A tyrosine, the only aromatic residue of the site, sits in a helix between two extended strands of the target, a bacterial RidA family protein. A 63-residue minibinder lays its own strands alongside both.

Target sequence: MTRLAARAALGTGLALATLPAYAESNSNPTRRLSMNIIQTDQAPAAIGPYSQAVSRNGLLFISGQLGLDPASGEMADGTEAQTRRALRNLVAILDAAGLTPAHVLKATIYVADMDDFALVNRLYAEVFQPPFPAREVVQAARLPRDGRVEISAIAAE

Starting binder: MKTIEELAFDFAYDFAREHGLTEIVRPQYYDDGSIVLLLRGRVRNPDGTPTPEYNWAILEFSE

Predicted complex (target, then binder):
């Protein structure tokens, strides 16, 4: 069994100057990832080889959100409930990154049935206000979990 | 059969959840197999809005 020794230091502030110097003063990692990983339990957990969102250079890339309940993982019933839940999950991930819907540059919406577009569009407009992000809406042959809607976004700080 | 990296991130996700931290900043890996993760989350006003300040933790993992 692999053993893991962990040390933790905690702090509050605008910068890292008050944290132990080890992580700040270690200038020679062999590999450094240049992206931040976003996670929150206010959106459905990532249950596969993906993150809820990642950011780099002021850009946030948010994984496609389904109408799943963050706590139970249950899919909401029907397009309206799934759309409200997908939008709420998206907003929760934005909030975890310190952003709001106003920071979204592009939203991508997948629908199972384009006849749902007017409903999805109405609910979308409750979350996004002018000036609107760029947007595309596409009917997919099938969505994960047989969902009715999936929404992803790219945002900027 | 989890790797050291997988175990470190499992620990970090649980730690982040417990302390209200929402971001793992630029993971770092070293020749001796150690991993350093910086975790942070915004300090929140009573109404839930974020402030410019962060709560943060540095997690250092080694075998």
């Amino acid at each position: 069994m692999t053993r893991l020794a962990a040390r933790a230091a905690l702090g509050t502030g605008l910068a890292l100057a008050t944290l132990p110097a080890y992580a700040e003063s270690n200038s020679n990692p062999t590999r450094r990832l240049s992206m931040n990983i976003i996670q929150t339990d206010q959106a459905p957990a990532a249950i596969g080889p993906y993150s809820q969102a990642v950011s780099r250079n002021g850009l946030l890339f948010i994984s496609g959100q389904l109408g799943l309940d963050p706590a139970s993982g249950e899919m909401a019933d029907g397009t309206e409930a799934q759309t409200r839940r997908a939008l709420r999950n998206l907003v929760a991930i934005l909030d975890a990154a310190g952003l709001t819907p106003a920071h979204v540059l592009k939203a991508t919406i997948y629908v199972a049935d384009m006849d749902d577009f007017a409903l999805v569009n109405r609910l979308y407009a409750e979350v996004f206000q002018p000036p609107f992000p760029a947007r595309e809406v596409v009917q997919a042959a099938r969505l994960p979990r047989d969902g009715r809607v999936e929404i992803s976004a790219i945002a900027a700080e | 059969m989890k790797t050291i990296e997988e175990l470190a991130f499992d620990f970090a996700y649980d730690f982040a959840r417990e302390h209200g931290l929402t971001e793992i900043v630029r993971p770092q890996y070293y020749d001796d197999g150690s991993i350093v993760l910086l975790l942070r989350g915004r300090v929140r006003n009573p109404d839930g809005t974020p402030t410019p300040e962060y709560n943060w933790a540095i997690l250092e993992f080694s075998e």

All structures and changes in binding here are computed, not measured. Each design is made from the template, the best binder so far, and compared with it. Edits always refer to the binder.

Problem 1. True or false: relative to the template, E60D is predicted to favor binding to the target.

Solution. False; it is predicted to disfavor binding. In the binder's third strand, E60 forms a salt bridge with target R7 and a hydrogen bond with target Y22. Aspartate keeps the charge but has less reach, which may matter in this arrangement. The design finds no reliable pose, and the template stays.

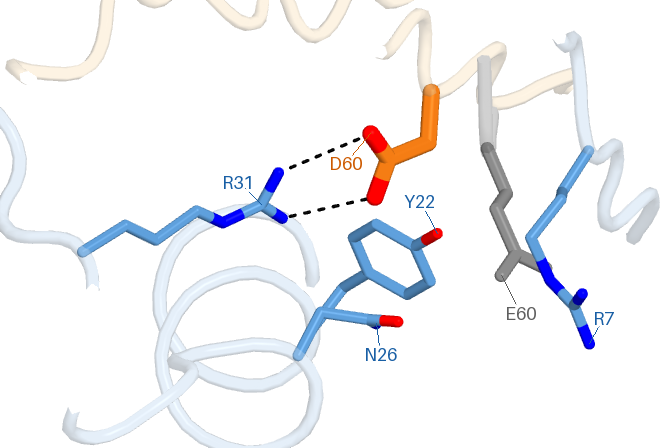
E60D near target R7 and Y22, with the old side chain gray, the new one orange and target residues blue. The close-ups each come from a single predicted structure, whose polar contacts are dashed; the description keeps to bonds found in a majority of the models.

Problem 2. Indicate whether E23W raises, lowers, or preserves predicted binding.

Solution. It lowers it. E23, in the binder's first strand, rests against target I38. Tryptophan might be too bulky there, but the new complex is too uncertain to tell. The edit is dropped.

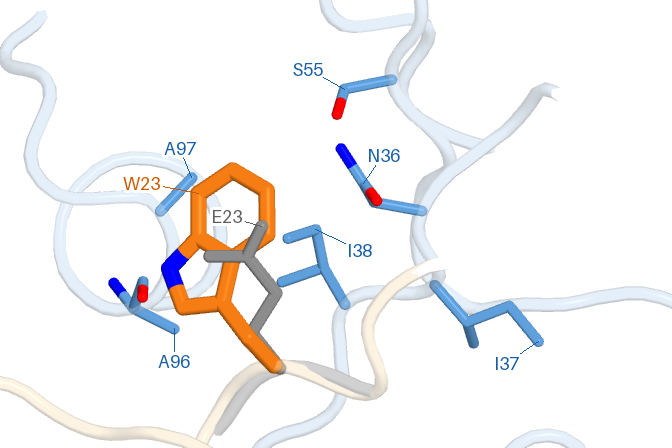
E23W with target I37, I38 and A96.

Problem 3. Is modelled binding better after N55D/W56F, or not?

Solution. No, it is worse. On the binder's third strand, N55 hydrogen-bonds to target T12, while W56 covers target G11, T12 and L19. The design cannot be placed with confidence, and this comparison cannot separate the added charge from the smaller ring. Neither is kept.

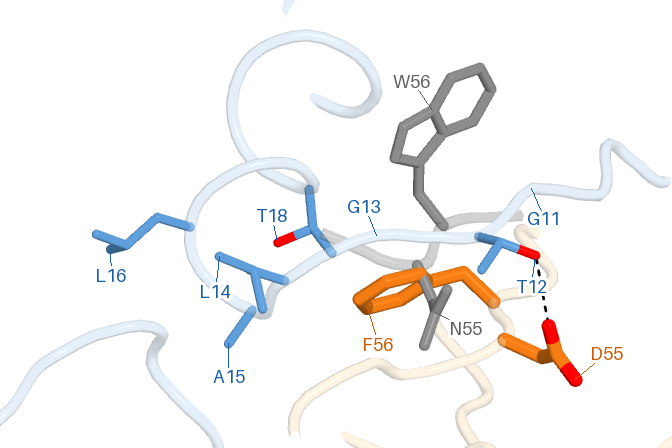
N55D/W56F beside target G11, T12 and G13.

Problem 4. True or false: I4L would improve on the template's predicted binding.

Solution. False; predicted binding is about the same. The binder's helix loses the contact between I4 and target T2, and the leucine only grazes target L4. Either aliphatic shape seems tolerable, and the template stands.

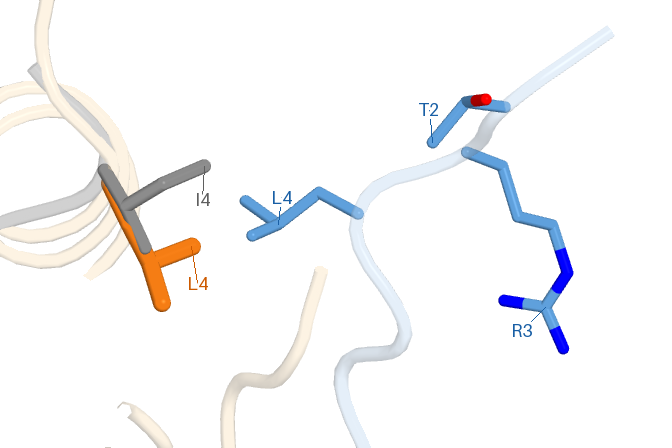
I4L beside target T2, R3 and L4.

Problem 5. Indicate whether W56F alone raises, lowers, or preserves computed binding.

Solution. It roughly preserves it. Phenylalanine gives up target L19 but retains the backbone hydrogen bond to target G11 and the packing against G11 and T12. This suggests that the setback with N55D/W56F comes from the aspartate, alone or in combination. The template keeps W56.

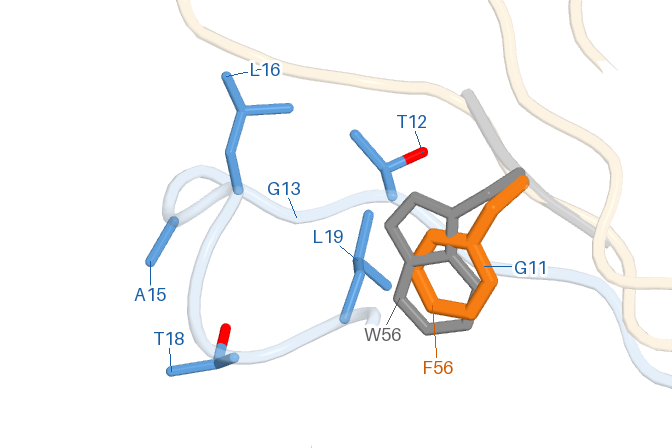
W56F with target G11, T12 and L19.

Problem 6. Is binding expected to be better after Y13D/F61L, or not?

Solution. No, it is expected to be worse. Binder Y13, in the helix, meets target Q39, and binder F61, in the third strand, lies over target L4 and A6. Removing both rings plausibly costs packing surface, though no dependable pose emerges to show which matters. The pair is discarded.

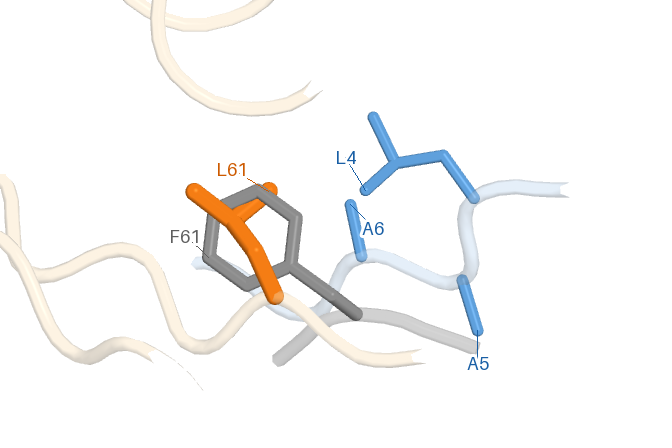
F61L with target L4, A5 and A6.

Problem 7. True or false: E23F/A57Y is predicted to bind the target better than the template does.

Solution. False; it is predicted to bind far worse. Binder E23 contacts target I38, and binder A57 contacts target L10, so both paired strands receive a large ring at once. Crowding is a reasonable guess, but the design has no trustworthy placement to confirm it. Both edits are dropped.

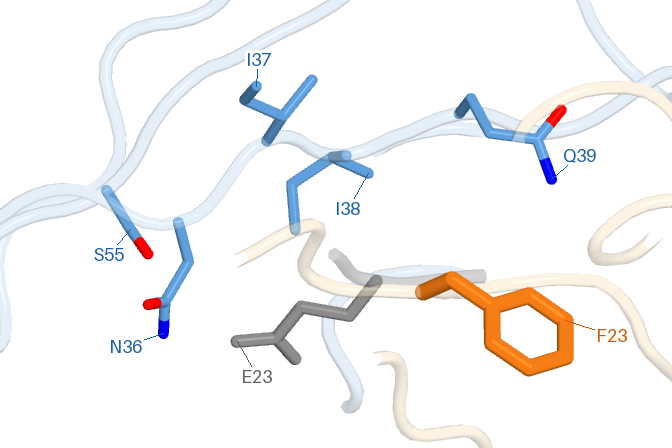
E23F, laid onto the earlier design's pose, near target I37, I38 and Q39.

Problem 8. Indicate whether P52L raises, lowers, or preserves modelled binding.

Solution. It preserves it, approximately. This binder loop position only brushes target L14 as either proline or leucine, so the extra hydrophobic surface probably goes unused. The template is unchanged.

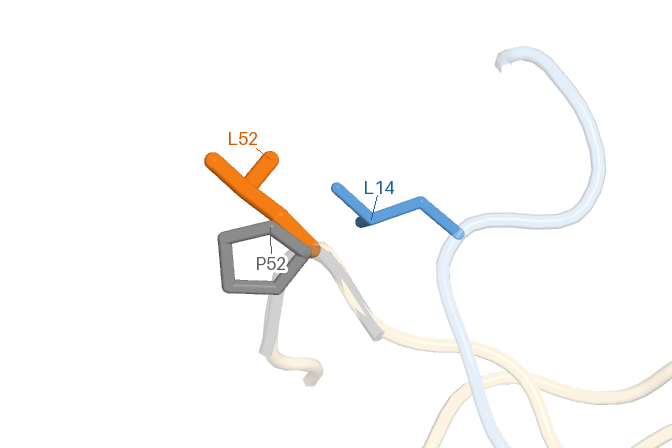
P52L beside target L14.

Problem 9. Is predicted binding better after P27I, or not?

Solution. Better, yes, and by a wide margin. P27, in the binder's first strand, pairs with target L33. The pose now shifts, and I27 pairs with target I37 and packs against it. Binder L21 and T22 lose their hydrogen bonds to target Q39, while binder E23 gains bonds to target T40 and the backbone of D41.

Proline lacks a backbone NH and suits a strand poorly. Isoleucine supplies that donor and prefers an extended backbone, which likely allows the new strand alignment. This design becomes the template.

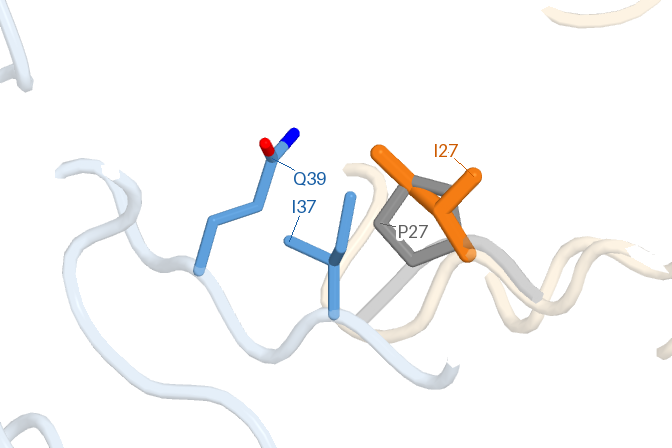
P27I with target I37 and Q39, the old binder laid onto the new pose.

Problem 10. True or false: relative to the new template, V25S is computed to favor binding.

Solution. False; it is computed to disfavor binding. Serine maintains the first strand's backbone pairing with target Q39 but loses valine's contact with target A96. A nonpolar, branched side chain appears to suit this spot, and V25 stays.

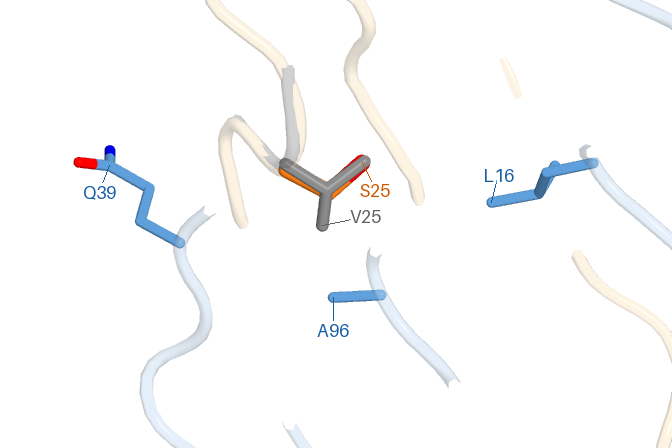
V25S with target Q39 and A96.

Problem 11. Indicate whether F11R/Y30H raises, lowers, or preserves expected binding.

Solution. It lowers it sharply. The binder's helix sets F11 against target A6, and its first strand lays Y30 along target R31, R32 and L33. A charge at a nonpolar contact and a smaller ring could each hurt, but the pose is unresolved and neither edit is isolated. The template remains.

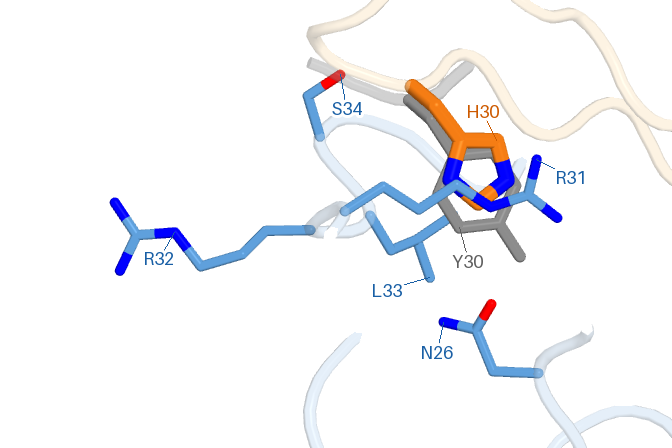
Y30H, laid onto the earlier design's pose, near target R31, R32 and L33.

Problem 12. Is computed binding better after N55Y, or not?

Solution. Not better; it is essentially unchanged. Tyrosine trades the hydrogen bond to target T12 for packing against the same residue. That bond therefore looks replaceable, hinting that any trouble with N55D lies in its charge. The template keeps N55.

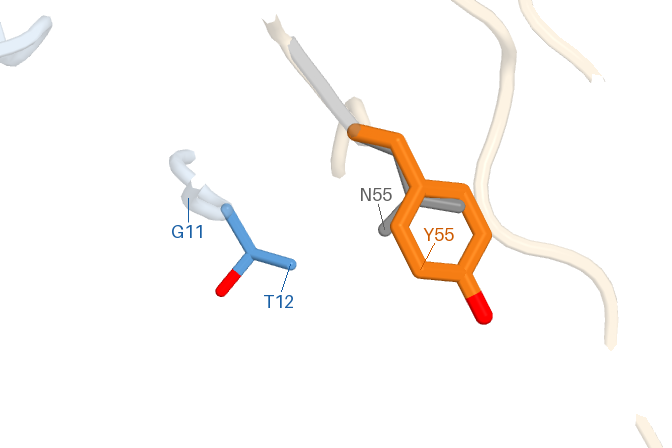
N55Y beside target G11 and T12.

Problem 13. True or false: R26N/R40H would strengthen predicted binding over the template.

Solution. False; predicted binding is much weaker. In the binder's first strand, N26 still reaches target N36 and I38, as arginine does. In its second strand, H40 touches target A15 but loses the salt bridge to target D95, and binder V25 also leaves target A96. These losses are plausible causes, although the blame cannot be divided between the edits. Both arginines stay.

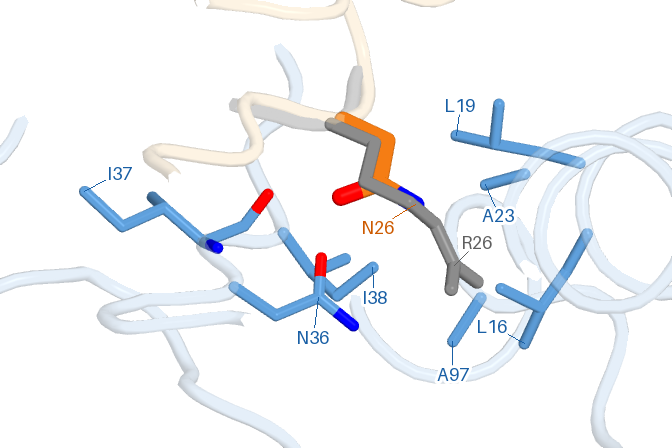
R26N among target L19, N36 and I38.

Problem 14. Indicate whether F61V raises, lowers, or preserves predicted binding.

Solution. It more or less preserves it. Phenylalanine covers target L4 and A6, whereas valine only skims target A5 and A6. New contacts from binder L38 and I58 to target L16 and L19 may compensate. The ring seems dispensable, but the edit is not adopted.

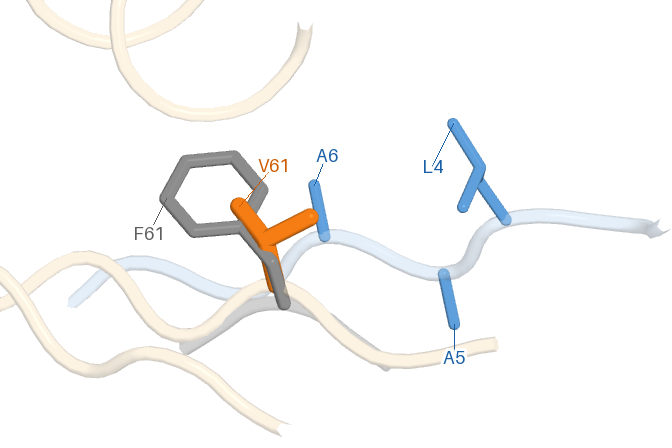
F61V with target L4, A5 and A6.

Problem 15. Is modelled binding better after Q28F, or not?

Solution. No, it is worse. Both side chains at this first-strand position lie against target L33 and N36, so the contacts do not explain the decline. The template keeps Q28.

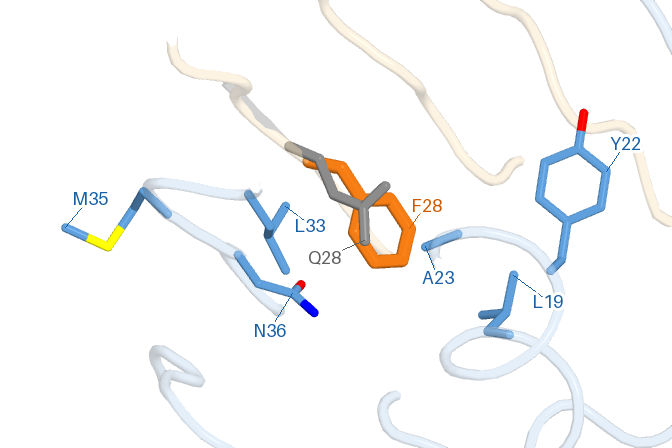
Q28F near target Y22, L33 and N36.

Problem 16. True or false: relative to the template, I4F/E60D is expected to favor binding.

Solution. True, the prediction improves. Binder F4 keeps the contact with target L4, and binder F11 now joins it. Binder D60 loses a hydrogen bond to target S27 but retains backbone pairing with target R7 and the salt bridge to target R31.

Fuller packing around target L4 may help. However, E60D alone is tested only before the pose shift and may behave differently now, so neither edit can take sole credit. Both enter the template.

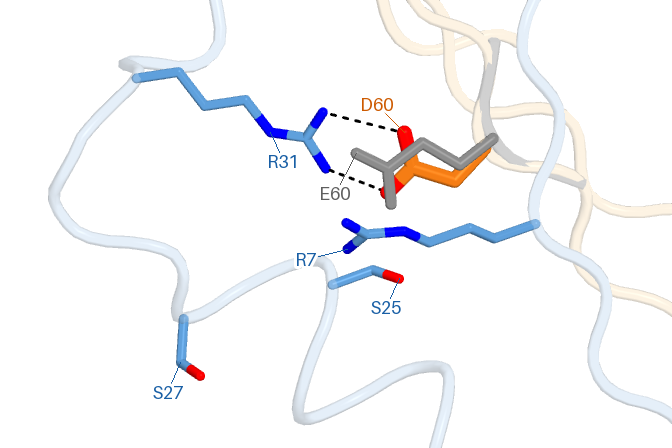
E60D with target R7, S27 and R31.

Problem 17. Indicate whether V25Q raises, lowers, or preserves computed binding.

Solution. It lowers it. Glutamine still pairs with target Q39, but it hydrogen-bonds to the backbone of target A96 in place of valine's packing. Nearby bonds rearrange, and binder E23 loses target T40. As with serine, a polar group seems a poor substitute for the nonpolar contact. V25 stays.

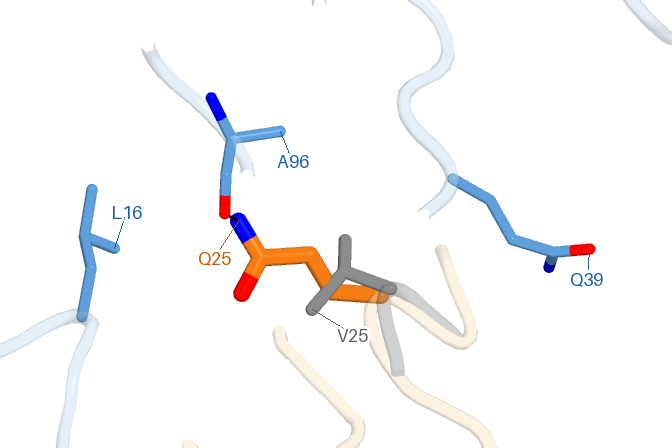
V25Q with target Q39 and A96.

Problem 18. Is binding predicted to be better after I27M/D60S, or not?

Solution. No, it is predicted to be far worse. Both positions hold their backbone pairing, and methionine even adds contact with target I37 and Q39, but serine loses the salt bridge to target R31. The missing charge, methionine's weaker preference for strands, or both may be responsible. Neither edit is kept.

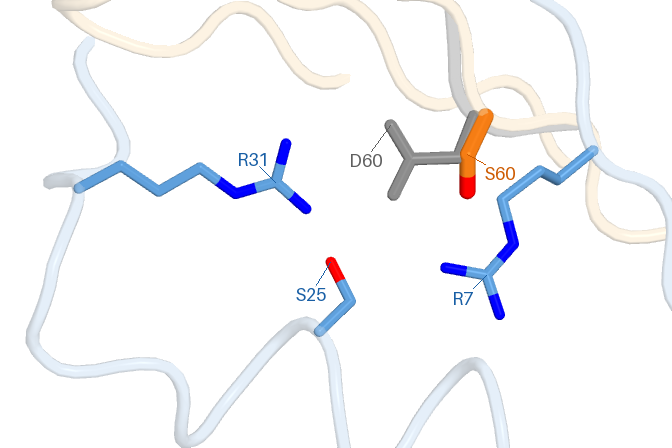
D60S near target R7 and R31.

Problem 19. True or false: relative to the template, L38R is predicted to favor binding.

Solution. True, predicted binding improves. In the binder's second strand, leucine rests on target L16, while arginine makes only glancing contact with target L19. Binder W56 gains contact with target A9, but no new salt bridge appears, and the contacts leave the gain largely unexplained. The edit is carried forward.

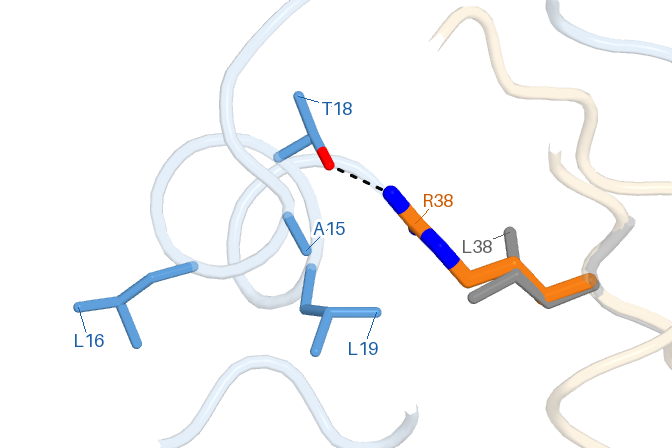
L38R beside target L16 and L19.

The best design overall carries I4F/P27I/L38R/E60D. It has a confidently modelled interface and is predicted to bind far better than the starting binder.

Final sequence: MKTFEELAFDFAYDFAREHGLTEIVRIQYYDDGSIVLRLRGRVRNPDGTPTPEYNWAILDFSE

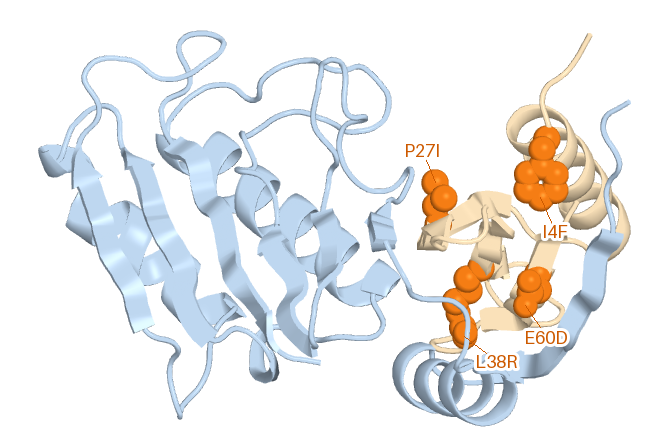
The whole final complex, with the target pale blue, the binder pale orange and the side chains of I4F/P27I/L38R/E60D as orange spheres.

The predictions favor a binder that pairs backbone to backbone with two stretches of this target. Binder positions 25, 27 and 29 follow target S34 to Q39, and the even positions from 54 to 62 follow target A5 to G13. In the first strand they favor branched, nonpolar residues: isoleucine over proline at 27, and valine over serine or glutamine at 25, where it meets target A96.

Around these strands, the favored binder sets F4 and F11 against target L4, Y30 along target R31 to L33, and an acid at 60 by target R7, Y22 and R31. Its R26 and R40 face target E157 and D95. Support for these choices comes mostly from paired edits. Arginine is also preferred to leucine at binder position 38, for unclear reasons, while positions 52, 55, 56 and 61 tolerate some change. The predictions argue against large aromatic residues at 23 or 28, probably against aspartate at 55, and against edits that give up the salt bridges at 40 and 60.